# Design review: a minibinder against a Streptomycetaceae WD domain protein

The target was a WD domain-containing, G-beta repeat-containing protein from Streptomycetaceae.

Target sequence: MPAINGDTVRIVGAHEGAAGPVLVVVDPAGGVLLFSSSTGQDGVSRWDADSGALVWRSQDASVGGNALAAARPAGGRWVLAAAGEDGVVRWDGLTGQVLPGCDSGGDAVWGLAATCLPDGRAVLVGAGNGGGVHRWDAETGAALGAPLVGHGISVKCVAVQPLTGDTVMIASGGDDGCVRRWDAATGRALGNPLEASGGVVEVVMLPLGGGRTLIAAGDNEGFLYRWDAGSGEPLGHPVEIGAYTVPASAVHLAGRPTLFTFGADEVVRQWHAVTGEPTGGSWKGQAASCAVRADGTVLLATGTFTGDIVVRTLGR

Starting binder sequence: MKKYAFNGKRLIPFESAPKPLSNAEVVEIPSDGSDEEIDAYIDDLLDDGIVDKAMANALKAAK

Folding the sequences together gives this model.
Amino acid sequence: MPAINGDTVRIVGAHEGAAGPVLVVVDPAGGVLLFSSSTGQDGVSRWDADSGALVWRSQDASVGGNALAAARPAGGRWVLAAAGEDGVVRWDGLTGQVLPGCDSGGDAVWGLAATCLPDGRAVLVGAGNGGGVHRWDAETGAALGAPLVGHGISVKCVAVQPLTGDTVMIASGGDDGCVRRWDAATGRALGNPLEASGGVVEVVMLPLGGGRTLIAAGDNEGFLYRWDAGSGEPLGHPVEIGAYTVPASAVHLAGRPTLFTFGADEVVRQWHAVTGEPTGGSWKGQAASCAVRADGTVLLATGTFTGDIVVRTLGR
Amino acid sequence: MKKYAFNGKRLIPFESAPKPLSNAEVVEIPSDGSDEEIDAYIDDLLDDGIVDKAMANALKAAK
Repeated sequence: MPAINGDTVRIVGAHEGAAGPVLVVVDPAGGVLLFSSSTGQDGVSRWDADSGALVWRSQDASVGGNALAAARPAGGRWVLAAAGEDGVVRWDGLTGQVLPGCDSGGDAVWGLAATCLPDGRAVLVGAGNGGGVHRWDAETGAALGAPLVGHGISVKCVAVQPLTGDTVMIASGGDDGCVRRWDAATGRALGNPLEASGGVVEVVMLPLGGGRTLIAAGDNEGFLYRWDAGSGEPLGHPVEIGAYTVPASAVHLAGRPTLFTFGADEVVRQWHAVTGEPTGGSWKGQAASCAVRADGTVLLATGTFTGDIVVRTLGR
Repeated sequence: MKKYAFNGKRLIPFESAPKPLSNAEVVEIPSDGSDEEIDAYIDDLLDDGIVDKAMANALKAAK
């Protein structure tokens, strides 16, 4: 039964297994879409973020435990994608109608990200276990060329972010200990690899203003790395954010670039995204996603090991 | 003994992932004992090559 307590919506027992990944996005028209998957048995679901009511649940419970991403091409529909060992499945994000999947060539996909290209198409990017970064047209599922090659071994995470000057950048991270940058439209590698000390587990990107964009990545030893996306320059020394803790989502909150992390201790924590300094917030969760509403307020969705989802309004 | 599944990216308590993850490694650690005793058990697993450093660190945080 959903519970609403001021700025918090609780969906108790949203999944029978761990609730994660979770994904919150804001429609350009201002509506909020909340999606979740489980590492267990009950597939992908959409929830009403304001009431906690179930909107739809996937009939195909066998897929989608690794990652979720969603995008809406210009003039088109919301597409939700989920990744798993056998590739990527897609749905109409509003209705839950299953769409043809994306062909990964049998490659397992660890991470997903999606955004719109300057031409209005939505691109879906996947972190391939075989060492490739996959790109698909999110609306059609069609591959946008061959997987991008450079990591050489498992890619574990991807992020995609429009930059200034009509460039849309993919940042990918993996077991080779590198974050690599690519042009999402062309597949061209952008600059040199960015080095971490351990295998890169998660990566996020956040526009900082002034034409700058942050890349933040966590490695499997609990260090947070931050770079300027365009120049590749480090934004300080790596910061220890806690062994087993990885970035989940980034946003501007209270005028500051803010990073949310989660780890095996089931604590979602809040940090200054550039400096890596803790900023005080913490919540129960082993999955997290944030988005900004049309009025500027920030939503944080978290998922727990016991299958609960909690959506919090954190202010501006 | 407390049981965990590790899929190469995430460590999940086994009871929270009732459907076995494909390719997941399953590891057990003591559920009783001091933090120091449990950490030493995990260090032995690491020294023996049963877990890698990332997994050992994740198990220490999860206990």

Every structure and binding outcome described here was computed, and none was measured in an experiment.

## The binder's loops

The first candidate made the loop substitution N7M in the starting design, which served as the template, meaning the best design so far. That template could not be placed reliably on the target, so N7 had no assignable contacts. The predicted binding call for N7M was weakened relative to the template. Placement remained uncertain with methionine, leaving no contacts to explain the result, and N7 was kept.

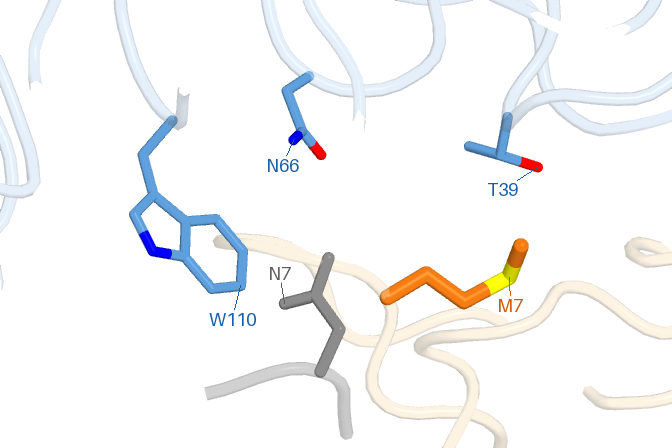
Binder substitution N7M is shown with the old side chain in gray, the new one in orange, and target residues T39, N66 and W110 in blue. The close-ups each come from a single predicted structure, whose polar contacts are dashed; some don't hold up in repeat predictions, and the text doesn't count them.

R10A removed a long, positively charged side chain from the same loop, again with no known contacts beforehand. It rendered the binder less potent in the prediction. This candidate also lacked a dependable pose, so the cause stayed open, and R10 remained.

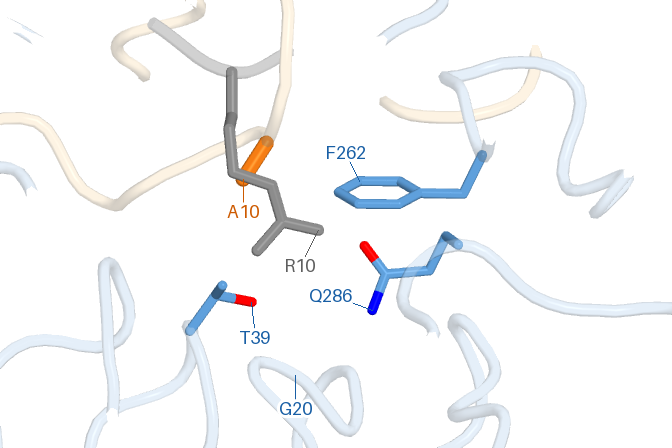
Binder substitution R10A is shown with target residues G20, T39, F262 and Q286.

P20D put aspartate in place of a proline in a later loop, whose contacts were likewise undefined. On evaluation, this binder was predicted to bind far more strongly than the template. The complex now had a defined pose, although D20 made no consistent contact with the target. The effect was presumably indirect, perhaps because removing proline's ring freed the loop to take a more suitable shape. P20D was carried forward.

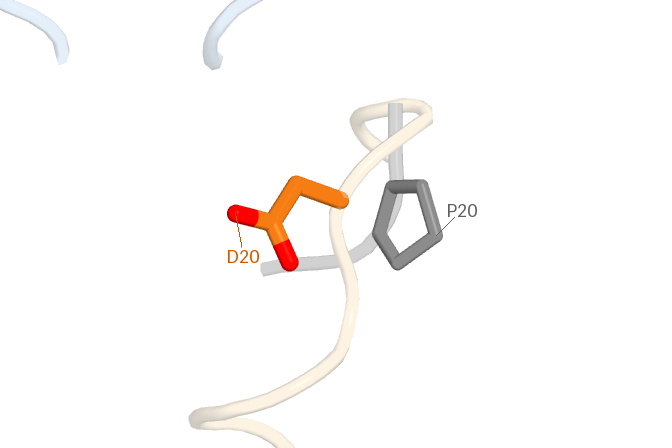
Binder substitution P20D is shown, with no target residue close enough to be drawn.

## Helix 2, strand 2 and the adjoining loop

A58F enlarged an alanine in the binder's helix 2 that rested against target Y244. The computed call was greatly weakened binding relative to the template. F58 reached target A243, Y244 and A264, while binder R10 gained contact with target E202 and binder L11 with target Y244. However, the backbone hydrogen bonds from binder K9 to target Y244 and from binder S16 to target A18 disappeared, and binder I12 left target T39. The ring probably needed more room than was available and displaced other parts of the interface. A58 was retained.

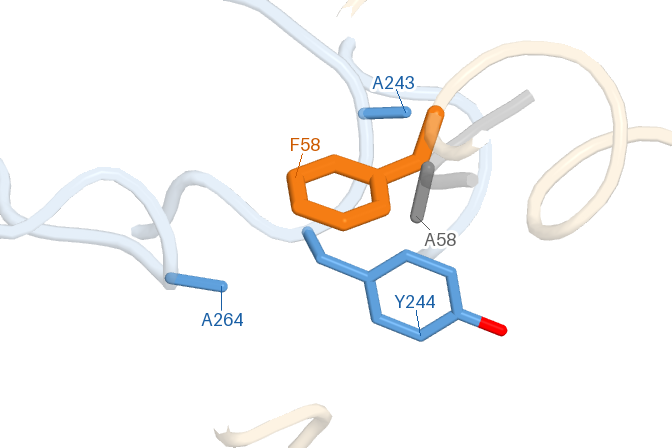
Binder substitution A58F is shown with target residues A243, Y244 and A264, with the old binder laid onto the new pose.

L11F changed a leucine in the binder's strand 2 that only grazed target F305. The substitution made the binder far less potent in the model, and no reliable pose remained. So marginal a contact does not explain the loss, though the leucine may have supported the binder's own fold in a way the rigid ring could not. L11 stayed.

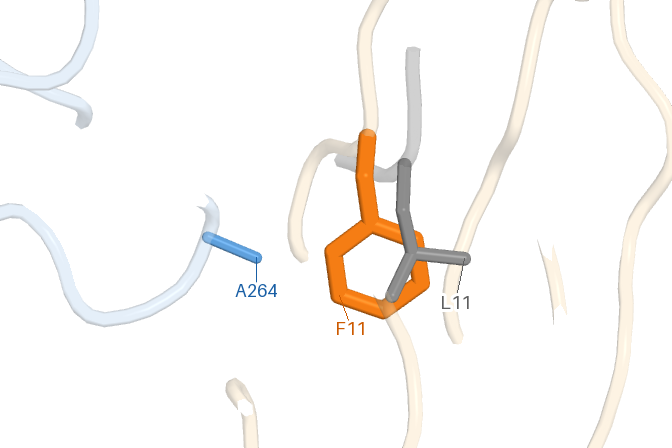
Binder substitution L11F is shown beside target residue A264.

S16A removed the hydroxyl from a binder loop serine that lay against target F305, hydrogen-bonded to its backbone, and shared a backbone-to-backbone hydrogen bond with target A18. This candidate was predicted to bind more weakly than the template. Alanine kept the A18 bond and the F305 packing, and its backbone gained a hydrogen bond to target T39, but the bond to the F305 backbone was gone. That polar link was probably worth more than its replacement. S16 was kept.

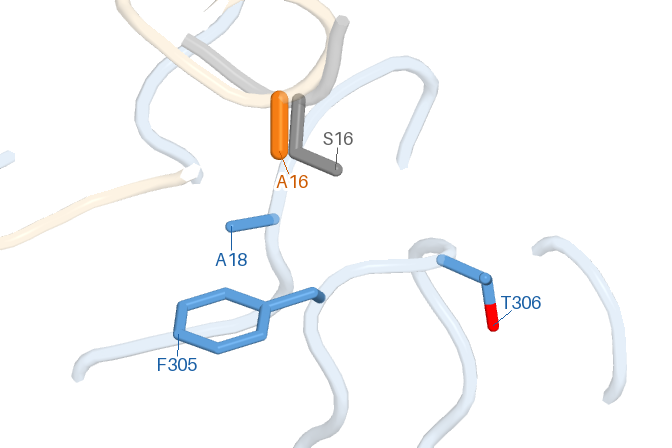
Binder substitution S16A is shown with target residues A18, F305 and T306.

A62L lengthened a side chain near the end of helix 2, where alanine touched target A264. Predicted binding was weakened relative to the template. Leucine contacted target A264 and D265, and the binder shifted, bringing its A54 against target Y244. As with A58F, binder K9, I12 and S16 lost their respective links to target Y244, T39 and A18. Extra bulk on this helix again seemed to move the binder off its other contacts, and A62 remained.

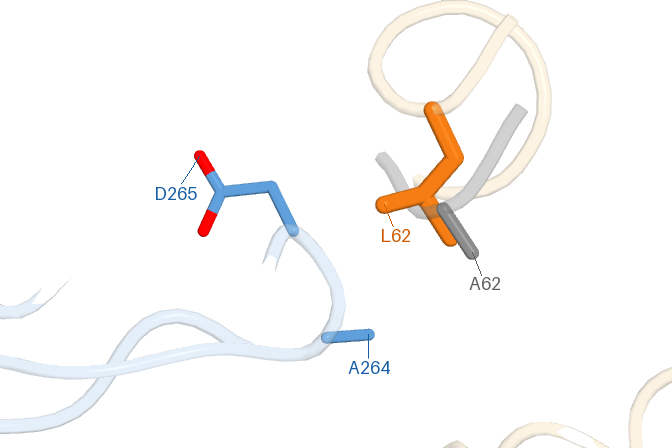
Binder substitution A62L is shown with target residues A264 and D265.

I12G removed the strand 2 side chain that lay against target T39 and F305. It left the binder far less potent by prediction, with no trustworthy placement on the target. Glycine offers almost no nonpolar surface and tends to destabilize strands, so both lost packing and a looser backbone may have contributed. I12 was retained.

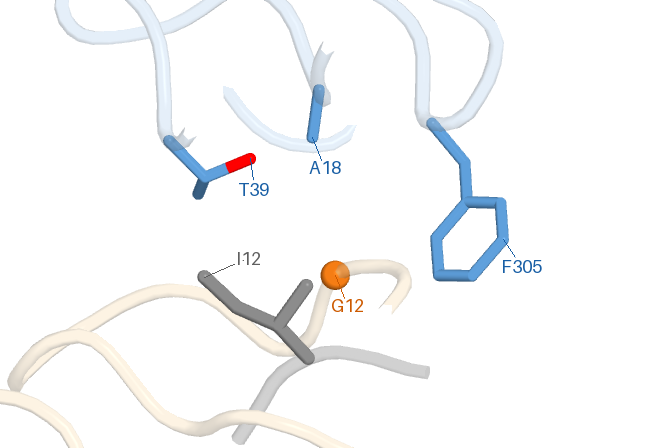
Binder substitution I12G is shown with target residues A18, T39 and F305.

## The K9 loop and helix 2

K9S shortened a binder lysine that ran alongside target W110, K156, V201 and E202. The lysine hydrogen-bonded to the backbones of W110 and K156, formed a salt bridge with E202, and bonded through its own backbone to target Y244. The serine candidate was computed to bind far more weakly than the template, and it could not be positioned with confidence. Serine presumably lacked both the reach and the positive charge that suited this site. K9 stayed.

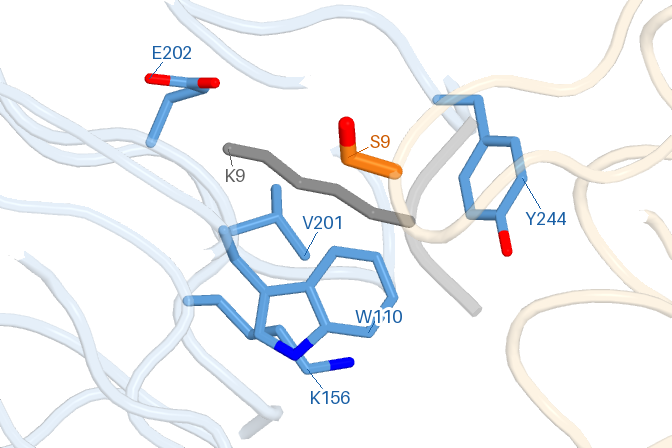
Binder substitution K9S is shown with target residues W110, K156, V201, E202 and Y244.

A61G removed a helix 2 methyl group that touched target A243. The predicted call was improved binding relative to the template. G61 exchanged that contact for a backbone-to-backbone hydrogen bond with target D265. Glycine usually costs a helix some stability, but near the end of the chain that cost may have been small, and losing the methyl probably let the backbones approach. A61G joined P20D in the template.

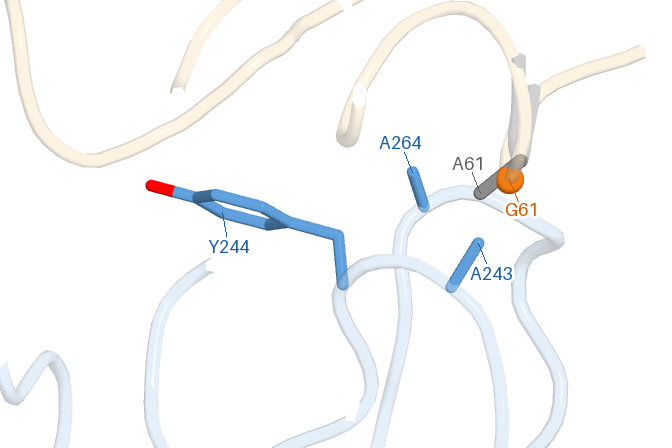
Binder substitution A61G is shown with target residues A243, Y244 and A264.

N57R replaced a helix 2 asparagine that sat against target N220 and hydrogen-bonded to its backbone. It rendered the modelled binder far less potent. Arginine instead bonded to the backbone of target E221 and touched target A243. Binder K9, L11 and A54 gained packing against target E202, A264 and Y244, respectively, but K9 lost its backbone bond to Y244. The short amide probably fitted N220 at a spacing that arginine could not match. N57 was kept.

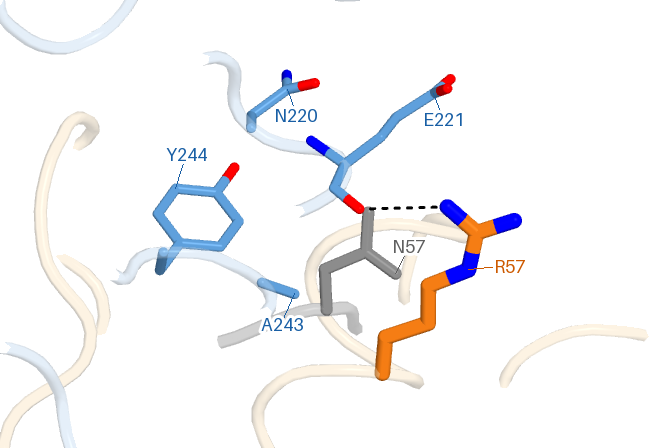
Binder substitution N57R is shown with target residues N220, E221, A243 and Y244.

## Loop positions and the helix face at target N220

A24Y placed an aromatic ring at a binder loop position that had no persistent target contact. When evaluated, this binder was predicted to bind more strongly than the template. Y24 made no persistent contact either, and binder S16 lost its backbone bond to target A18, so the contacts do not explain the gain. A24Y was carried forward, making the template P20D+A24Y+A61G.

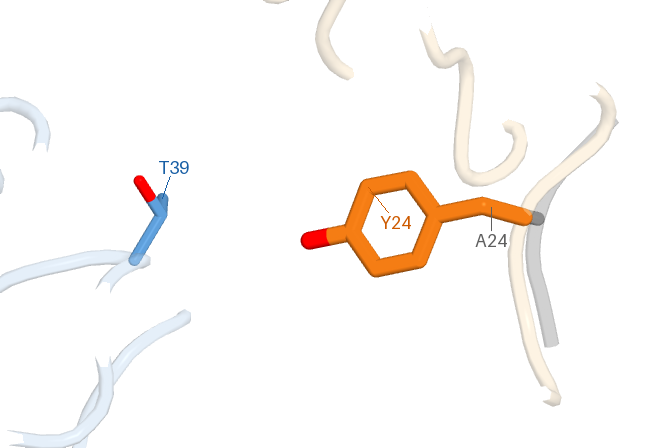
Binder substitution A24Y is shown with target residue T39.

S16R replaced the serine that, in this template, still touched target F305 and hydrogen-bonded to its backbone. The computed binding call was essentially unchanged. Arginine preserved those interactions, added a hydrogen bond to the backbone of target E16, and reached target T306. Taken with S16A, this suggested that the bond to the F305 backbone mattered, while the extra reach brought no net benefit. The template kept serine.

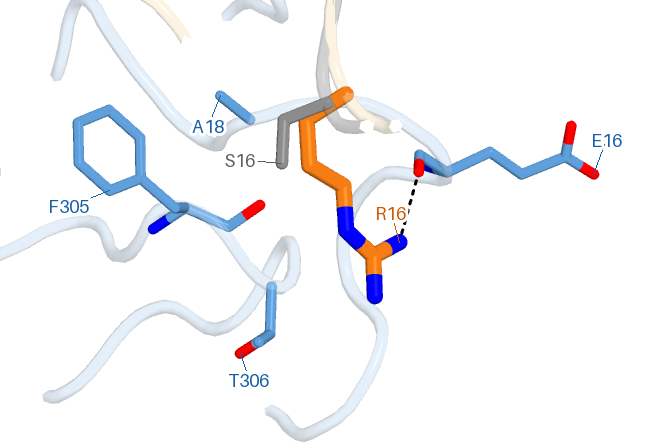
Binder substitution S16R is shown with target residues E16, A18, F305 and T306.

A54H enlarged a helix 2 alanine that rested on target N220. It lowered the binder's predicted potency. Histidine kept the N220 contact and both touched and hydrogen-bonded to target Y244, and binder S16 regained its bond to target A18. Binder F6, however, lost its contact with Y244. The histidine may have competed for that tyrosine and displaced a more useful aromatic contact. A54 remained.

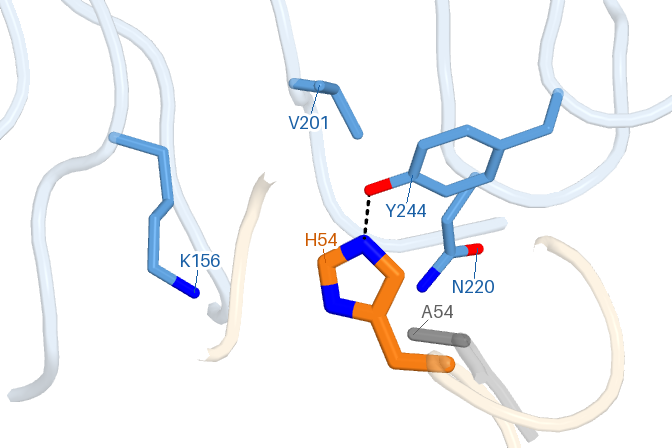
Binder substitution A54H is shown with target residues K156, V201, N220 and Y244.

N7D introduced a negative charge where the binder's asparagine lay against target W110. This candidate was expected to bind about as strongly as the template. Aspartate held the W110 contact, binder S16 recovered its bond to target A18, and binder R10 lost contact with target F262. Since methionine had fared worse, a compact polar side chain may suit this position, although that comparison came from the starting design with its uncertain pose. N7 was retained.

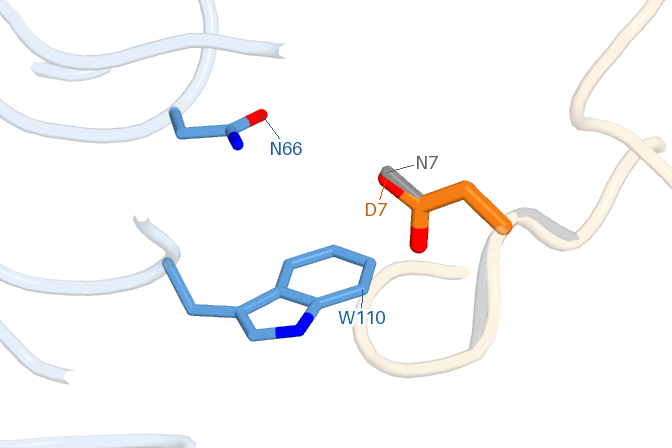
Binder substitution N7D is shown with target residues N66 and W110.

K9Y put an aromatic side chain in place of the lysine that engaged target W110, K156, V201 and Y244 and paired its charge with target E202. Predicted binding was greatly weakened relative to the template, and no dependable pose emerged. With serine and tyrosine both faring so poorly, the site appeared to favor a slender, flexible chain ending in a positive charge. K9 stayed.

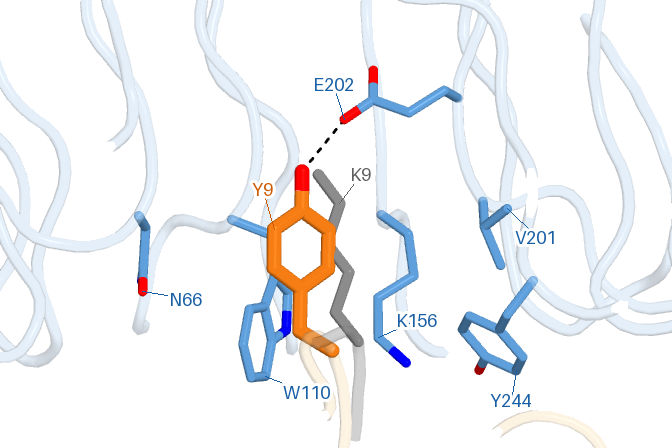
Binder substitution K9Y is shown with target residues N66, W110, K156, V201, E202 and Y244.

N57R was also made in the template containing A24Y, where the asparagine still touched target N220 and bonded to its backbone. It again rendered the binder far less potent in the prediction. This time arginine lay against target E221 and formed a salt bridge with it, while both it and binder A54 lost contact with N220. The departure of residue 57 from N220 was common to both arginine candidates and was the likeliest cause. The substitution was not adopted.

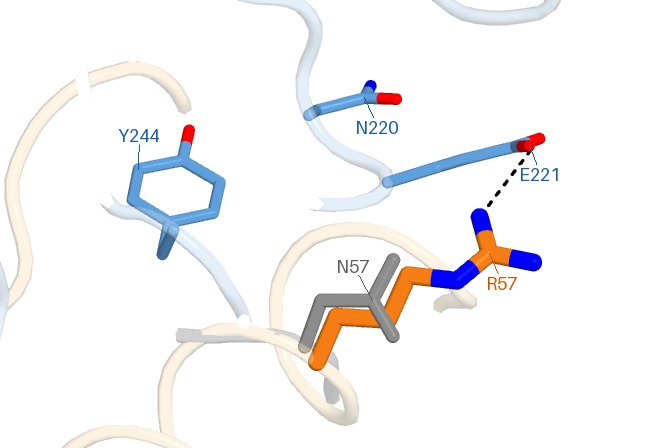
Binder substitution N57R is shown with target residues N220, E221 and Y244.

## The whole interface

The best design overall was P20D+A24Y+A61G. It had a confidently modelled interface and was predicted to bind far more strongly than the starting design.

Final binder sequence: MKKYAFNGKRLIPFESAPKDLSNYEVVEIPSDGSDEEIDAYIDDLLDDGIVDKAMANALKGAK

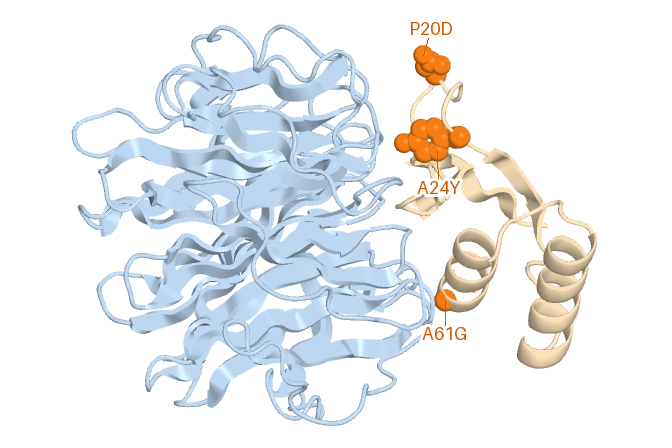
The whole final complex is shown with the target in pale blue, the binder in pale orange, and the side chains that differ from the start as orange spheres.

The predictions favored a binder anchored by lysine at position 9, reaching the backbones of target W110 and K156 and the charge of target E202. Around it, binder R10 also paired with E202 and touched target F262, the backbone of binder G8 bonded to K156, and either asparagine or aspartate at position 7 lay against W110. At target F305, they favored the nonpolar binder I12, accompanied by P13, and a side chain at position 16 able to donate a hydrogen bond to the target backbone.

Along helix 2, the predictions favored small side chains: alanine at 54, 58 and 62, glycine at 61, and asparagine at 57 for the backbone of target N220. This arrangement left target Y244 available to binder F6 and the K9 backbone. They also preferred binder D20, Y24 and L11 to the alternatives tried, despite little or no direct contact with the target.

The changes to avoid, by the same predictions, were replacing binder K9, stripping the side chains of R10 or I12 or the hydroxyl of S16, and adding bulk at position 11 or on the target-facing side of helix 2. Every larger residue tried on that helix made new local contacts, but each gave up existing ones and lowered predicted binding.